# Mutating a minibinder against YopX

Target, YopX protein (possibly a single domain of it): MRELKFRVWDGTEMHYPPRKGDITSFVLTQNGEVWNSDNCPLTPEEEKSIVVMQYTGLKDKNGKEIYEGDILQYIWKSANGAEWKETQQVFIGEHTSEEMGNIIVGVHTGSLSLDKDGAEKYEVIGNVHENPELLKK

Starting binder, 87 residues: GEERIRRAIRRARNRLLSMDGSDADALPLKFAFIRIFREARDDESGFARLASLPPEERSEKLAALRENFPDSLRRRPELADAIDAAQ

Backbone model:
């Protein structure tokens, strides 16, 4: 069983799971509700700004943990010396790959599923909340 | 004609999807293939668009796979055969 942890984007800041002994900013209830650290449900205004992102259980080439919403970069050189670069967003769920025509269930980058061997070839360069510009041209 | 080409492209795609994830060429080949479909994409399926290209243009796009992955394709004759059949 993979670690069960999540991060929260509150509309302005990203909140990661705290180190042991540190105060948590958010609590996830058994039915999937996000509460504040005072054991109170979020207000409707707070809920509008909150995005919960699961840890995928995968790590990038540098050992950095990959979360839902992360932006990954893969760079390689072909046999003739050309350098190639792919920038991909991380998703969890069911998706049909337009290019490959298959159904993916689980962790993926839209076009391809993402597993441990694949993840180790990528580098996390940001996430869609802090770095939306990385998915633009 | 075009139906034969579509089947050859589908075979190549299926060989790519079945590659072992530990294979160093798995991601590069998959992305090279995906880029070809994205350049040709105008409808729901990129391989249908690739199959409808003029033969010279389709051959040129597919020849890039051989140039960039000669050793990988030599080791994978079924994939190489599917790519050849699609030209």
């Amino acid at each position: 069983m993979r670690e069960l942890k999540f991060r929260v984007w509150d509309g302005t800041e990203m909140h990661y799971p705290p180190r042991k002994g540190d105060i948590t900013s958010f609590v996830l209830t058994q039915n999937g509700e996000v509460w504040n650290s005072d054991n109170c449900p979020l207000t409707p205004e707070e809920e509008k700004s909150i995005v919960v992102m699961q840890y995928t259980g995968l790590k990038d080439k540098n050992g950095k943990e990959i979360y839902e919403g992360d932006i990954l970069q893969y760079i390689w050189k072909s046999a003739n010396g050309a350098e190639w670069k792919e920038t991909q967003q991380v998703f969890i769920g069911e998706h049909t790959s337009e290019e490959m025509g298959n159904i993916i269930v689980g962790v993926h980058t839209g076009s391809l599923s993402l597993d441990k061997d694949g993840a180790e070839k990528y580098e996390v360069i940001g996430n869609v909340h802090e770095n939306p510009e990385l998915l633009k041209k | 004609g075009e139906e034969r080409i579509r089947r050859a492209i589908r075979r190549a795609r299926n060989r790519l999807l079945s590659m072992d994830g530990s294979d160093a060429d798995a991601l590069p080949l998959k992305f090279a293939f995906i880029r070809i479909f994205r350049e040709a994409r105008d409808d729901e399926s990129g391989f249908a668009r690739l199959a409808s290209l003029p033969p010279e243009e389709r051959s040129e796009k597919l020849a890039a796979l051989r140039e960039n992955f000669p050793d990988s394709l030599r080791r994978r004759p079924e994939l190489a055969d599917a790519i050849d059949a699609a030209q």

The site on the target combined aromatic residues (Y74, W76, W84, Y122), the exposed nonpolar side chains of M100 and L112, and acidic groups (E86, E98, E99, D115, D117). The binder laid helix 2 across this surface, with helix 1 reaching target M100 and N68 meeting the target's S78–N80 turn.

All structures and binding effects here were computed and would need confirming by experiment. Each variant was made from, and compared with, the best design so far, called the reference. Mutations always refer to the binder.

## 1. F31→V + P70→V

This variant ranked lower than the starting design. It could not be placed reliably on the target, so its contacts were unknown. Binder F31 had spanned target Y74, E86, Q88, L112 and Y122, while P70 had rested against target A79. Valine may have been too short at 31, though either mutation could have been responsible.

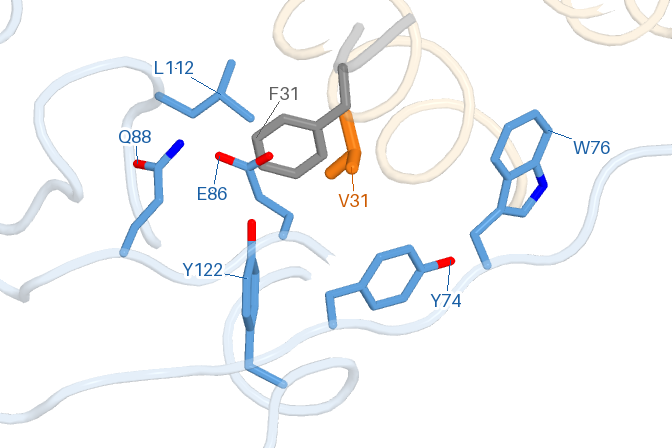
F31→V near target Y74, E86, L112 and Y122, with the old side chain gray, the new one orange and target residues blue. In every panel, a dashed line is a polar contact in that particular model; the description keeps to bonds found in a majority of the models.

## 2. A32→I + F37→M

The pair came out ahead in the prediction and became the reference. Where alanine had made no lasting contact, I32 reached target W76 and W84. M37 settled against target E99, which phenylalanine had only grazed. Covering the tryptophan rings with a larger aliphatic group plausibly helped, as might methionine's flexibility.

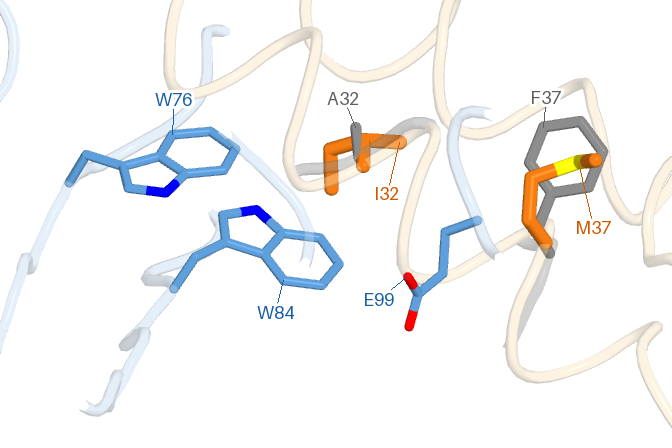
F37→M and A32→I with target W76, W84 and E99.

## 3. G21→P + D23→S + F33→I + I34→A

These mutations ranked far lower, and no dependable binding position emerged. In the reference, F33 and I34 had both covered target M100, with I34 also meeting target E99, S111 and L112. Shrinking both probably exposed that patch. Proline at 21 could also have strained the loop where the backbone of binder D23 had hydrogen-bonded to target K121.

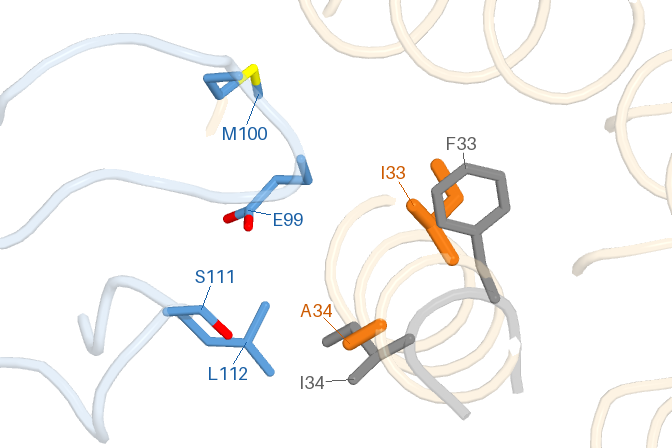
I34→A and F33→I beside target E99, M100, S111 and L112.

## 4. N14→D + G21→N + F47→P + A63→R

This variant outperformed the reference in silico and replaced it. Glycine 21 had merely brushed the target, whereas N21 hydrogen-bonded to target D115 and lay against D117 and G118. A neutral amide can donate hydrogen bonds to an acidic patch without adding repulsion, making N21 the likeliest contributor. Positions 14 and 63 stayed off the interface, and P47 gave up most of phenylalanine's contact with target M100.

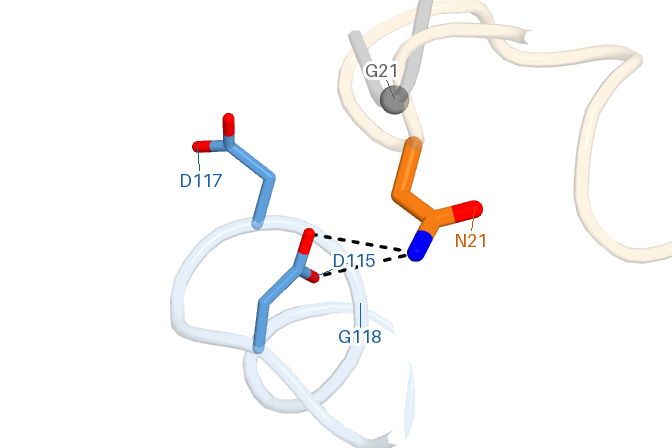
G21→N next to target D115, D117 and G118.

## 5. F31→L + I34→V

The double mutant ranked higher and was carried forward. L31 kept target Y74, E86 and L112, losing Q88 and Y122 but gaining W76. V34 retained target M100, S111 and L112 while releasing E99. Elsewhere, binder N68 gained a hydrogen bond to target W84. Slightly smaller, still nonpolar side chains may have let helix 2 seat better.

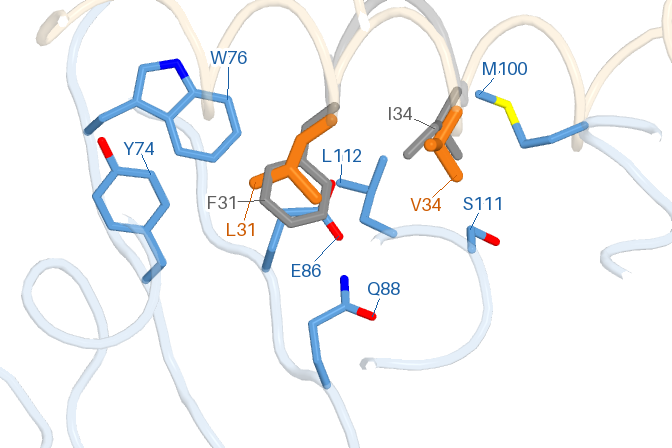
F31→L and I34→V among target Y74, W76, E86, M100, S111 and L112.

## 6. A24→P + P70→A

In the prediction, this pair came out behind. Position 24 remained at the fringe, near target K121. A70 lost proline's contact with target A79, and binder N68 lost its hydrogen bond to target W84. P70 may have helped hold that stretch of the binder in place, although a stiffer loop at 24 could also have mattered.

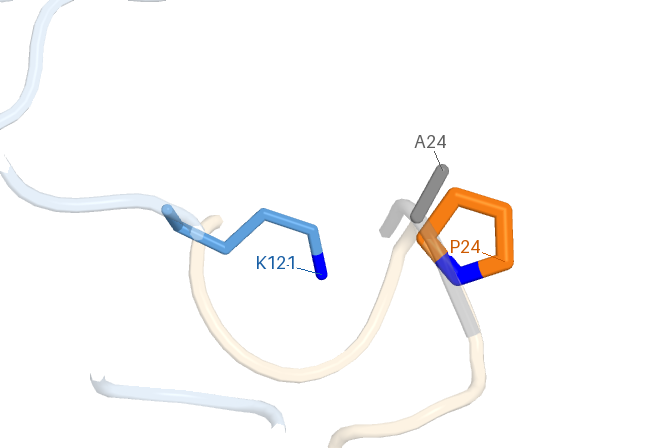
A24→P near target K121.

## 7. D23→Y + G46→D + R49→Y + F69→L

The variant underperformed by a wide margin in silico. None of the new side chains held a steady contact. In the reference, G46 had made a backbone hydrogen bond with target E98, R49 had formed a salt bridge to the same glutamate, and F69 had touched target S78. Removing a positive charge and adding a negative one beside this acidic loop was the most plausible cost.

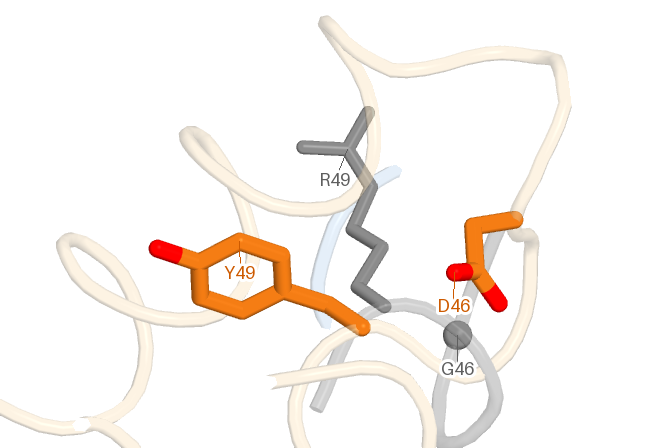
G46→D and R49→Y, with the old binder laid onto the new pose and no target residue close enough to be drawn.

## 8. R13→K + S45→A + G46→A + F69→Y

This set ranked lower. Arginine 13 had hydrogen-bonded to the backbone of target M100 and G101, but lysine, with its single donor group, kept only M100. A45 lost contact with target E98, and A46 lost the backbone bond to it. Y69 added a hydrogen bond to target W76, which apparently did not make up for the looser hold on the acidic loop.

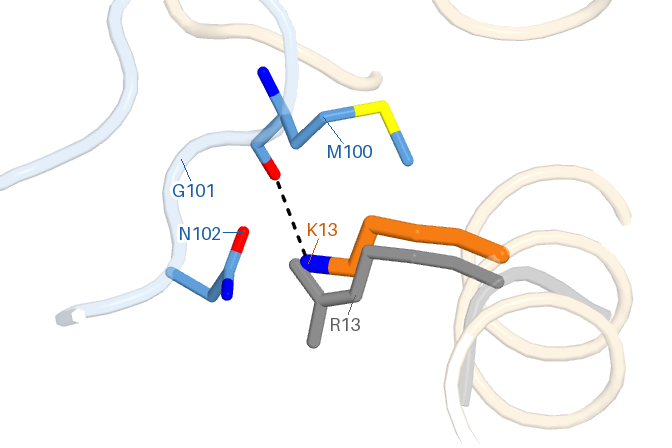
R13→K alongside target M100, G101 and N102.

## 9. L27→I + L31→I + V34→E + M37→F

Together these came out far behind in the prediction. I27 preserved leucine's contacts and F37 preserved methionine's, but I31 lost target Y74 and L112. E34 hydrogen-bonded to target S111, yet left L112 and brought a negative charge close to target E99. Charge repulsion and the poorer fit of a β-branched residue at 31 were both credible causes.

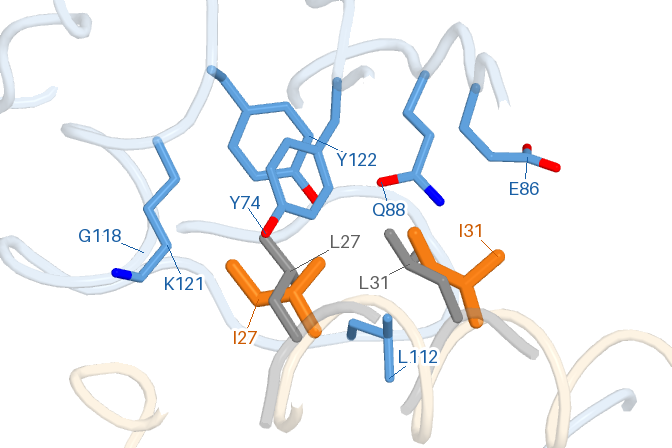
L31→I and L27→I with target Y74, E86, L112, K121 and Y122.

## 10. D23→S + R38→V

The pair ranked far lower. Old and new side chains alike only skimmed the target, at K121 for position 23 and E99 for position 38, so direct contacts explained little. Elsewhere, binder R13 lost its hydrogen bonds to the backbone of target M100 and G101, suggesting an indirect effect.

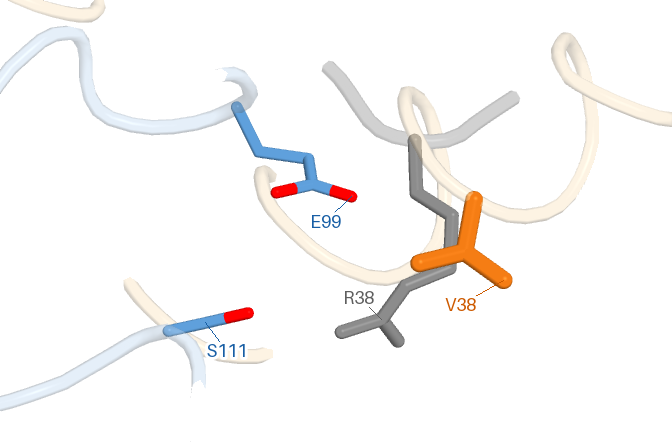
R38→V near target E99 and S111.

## 11. L27→A + K30→I

This variant underperformed severely in silico, and its placement on the target was uncertain. L27 had sat among target Y74, K121 and Y122, and K30 had leaned on target L112. Alanine probably could not fill the space between the tyrosines, but the effect of replacing the lysine could not be separated out.

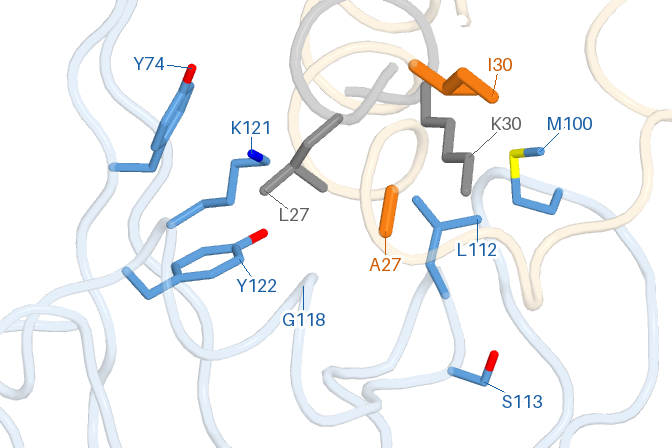
L27→A and K30→I amid target Y74, L112, K121 and Y122.

## 12. L31→V + M37→N + E67→T + N68→H

The combination ranked far below the reference. The binder shifted, and V31 retained only target E86. N37 traded packing against target E99 and M100 for a hydrogen bond to the E99 backbone, while T67 made no steady contact. H68 touched target W76, S78 and W84 but lacked asparagine's hydrogen bonds to S78, A79 and W84. Weaker central packing and lost polar anchoring probably compounded each other.

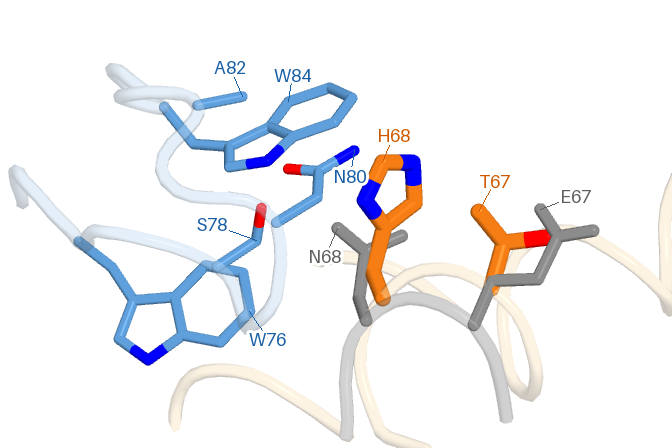
N68→H and E67→T by target W76, S78, N80 and W84.

## 13. D20→L + A24→M + I32→V + N68→H

These mutations came out well behind in the prediction, with no trustworthy pose to inspect. L20 removed a negative charge that had been near target D117, and position 24 had been peripheral. However, I32 and N68 had both engaged target W84. Changing them together may have loosened that side of the interface.

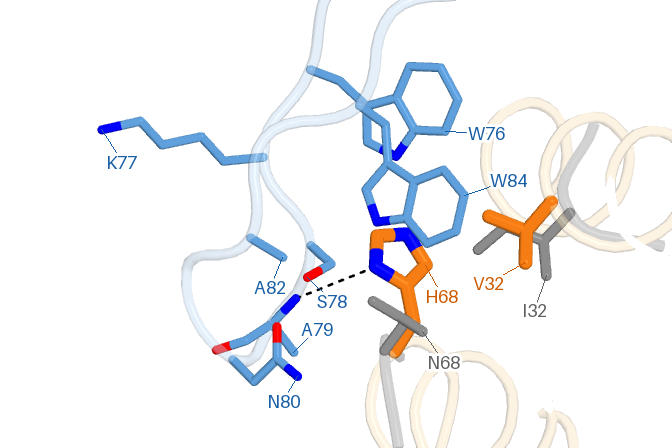
N68→H and I32→V around target W76, S78, A79 and W84.

## 14. R13→Y + R49→L

Replacing both arginines produced a variant that ranked far lower. Y13 still lay against target M100 but made no hydrogen bonds to the backbone there. L49 lost the salt bridge to target E98 and the contact with E99. Binder L17 and F33 also slipped off target M100, suggesting that one or both arginines had helped hold this loop against the binder.

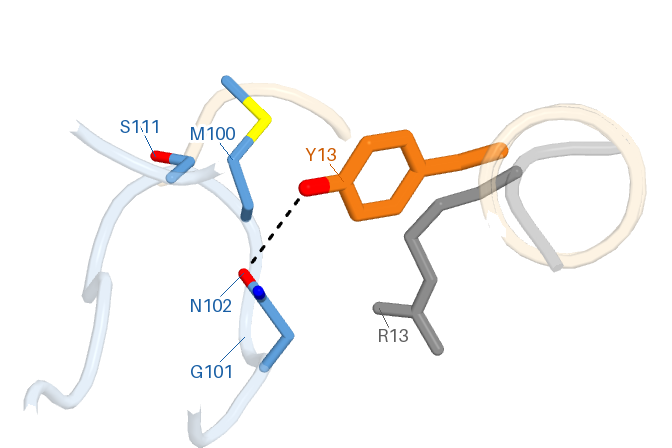
R13→Y with target M100, G101, N102 and S111.

## 15. L17→E + L27→I + V34→Y + E67→L

The variant underperformed in silico. E17 exchanged nonpolar contact with target M100 for a hydrogen bond to target N102. I27 lost target K121 and picked up G118, while the bulkier Y34 met target E99 in place of L112. Position 67 remained marginal. Poorer nonpolar coverage of target M100 and L112 could have accounted for the drop.

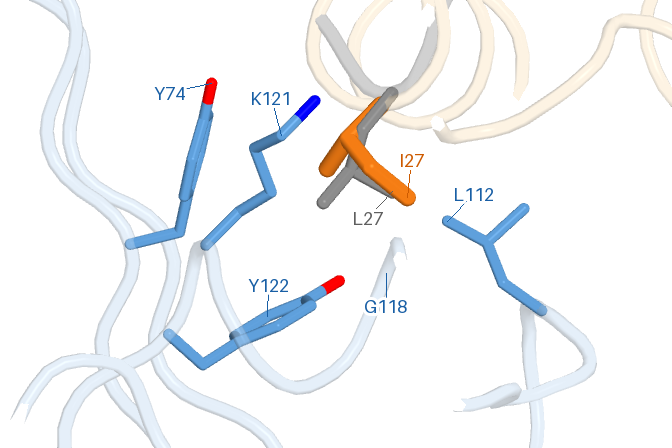
L27→I among target Y74, L112, G118, K121 and Y122.

## 16. P28→I + R49→K

This pair came out far behind in the prediction. I28 touched target Y74 and W76 just as proline had. K49 kept the positive charge but no longer engaged target E98 or E99, and binder S45 also left E98. Arginine's reach and broad hydrogen-bonding group may therefore have mattered beyond its charge, though I28 could have contributed.

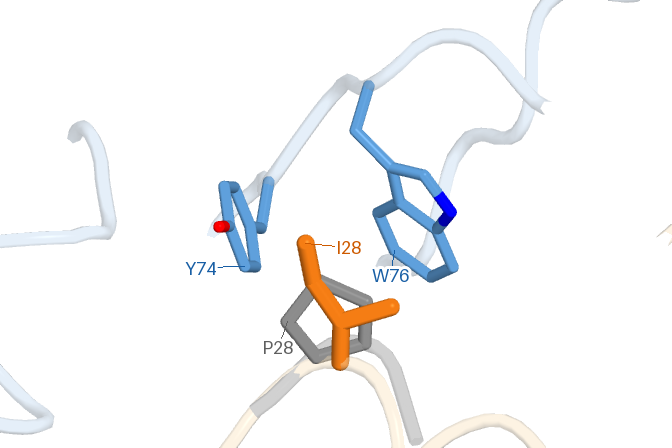
P28→I against target Y74 and W76.

## 17. P28→K + F69→E

This variant ranked about level with the reference, which was retained. K28 maintained contact with target Y74 and W76, presumably through its aliphatic stem. E69 only brushed target W76 and S78, where phenylalanine had rested on S78. Both positions seemed fairly tolerant, unless opposing effects had cancelled.

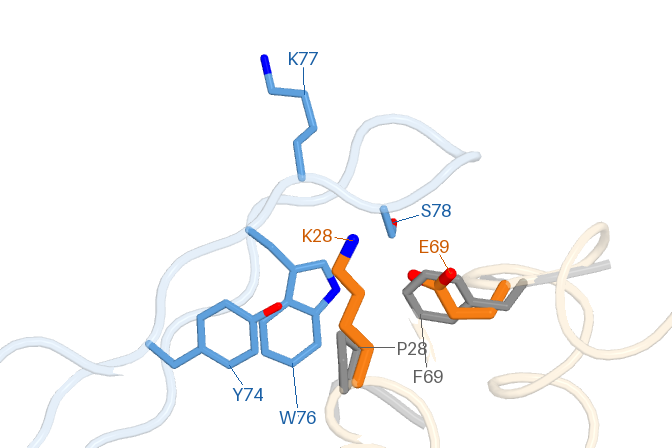
P28→K and F69→E beside target Y74, W76, K77 and S78.

## 18. L27→A + R38→K

The two mutations ranked much lower. A27 lost target Y74 and Y122 and scarcely reached K121, while neighbouring binder N21 drew away from target D117 and G118. K38 made closer contact with target E99 than arginine had. As in variant 11, too little bulk at 27 was the likely problem, though K38 was not tested alone.

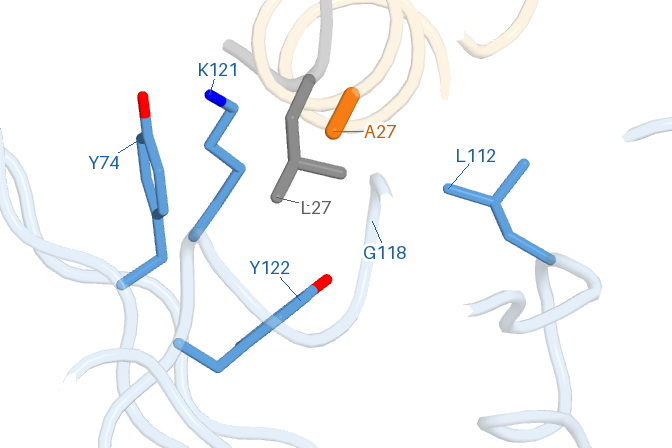
L27→A with target Y74, L112, G118, K121 and Y122.

## The best design and what the target favored

Variant 5 was the best overall, ranking far higher than the start with a confidently predicted interface. It carried N14→D + G21→N + F31→L + A32→I + I34→V + F37→M + F47→P + A63→R.

Final sequence: GEERIRRAIRRARDRLLSMDNSDADALPLKLIFVRIMREARDDESGPARLASLPPEERSEKLRALRENFPDSLRRRPELADAIDAAQ

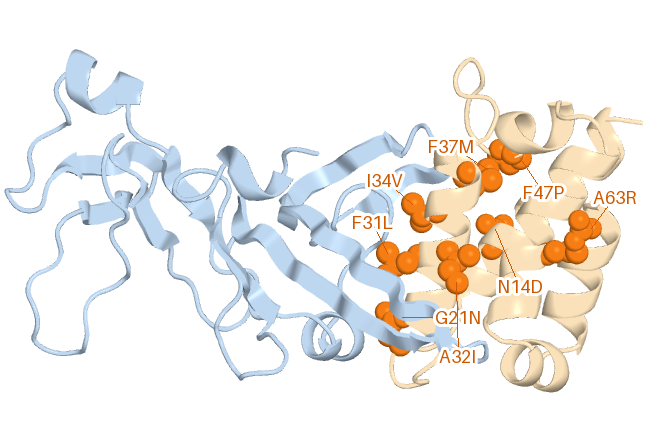
The whole final complex, with the target pale blue, the binder pale orange and side chains that differ from the start as orange spheres.

Mutations were always made in groups, so preferences at single positions remained inferences. The predictions favored a nonpolar face on helix 2 with closely matched side-chain sizes. Binder L27 filled the space by target Y74 and Y122, L31 bridged target Y74, W76 and L112, and I32 covered target W84. Binder L17, F33, V34 and M37 surrounded target M100.

Around that core, the predictions favored hydrogen-bond donors and positive charge. Binder R13 engaged the backbone of target M100 and G101, while G46 and R49 held target E98. Asparagine suited both edges, with N21 at target D115 and N68 at target S78 and W84.

The predictions argued against alanine at binder position 27, valine or isoleucine at 31, and alanine, glutamate or tyrosine at 34. They also disfavored adding acidic residues beside target E98 and E99, and replacing binder N68 or P70. Every variant that replaced R13, R38 or R49 ranked lower, even with lysine, so the predictions favored keeping those arginines.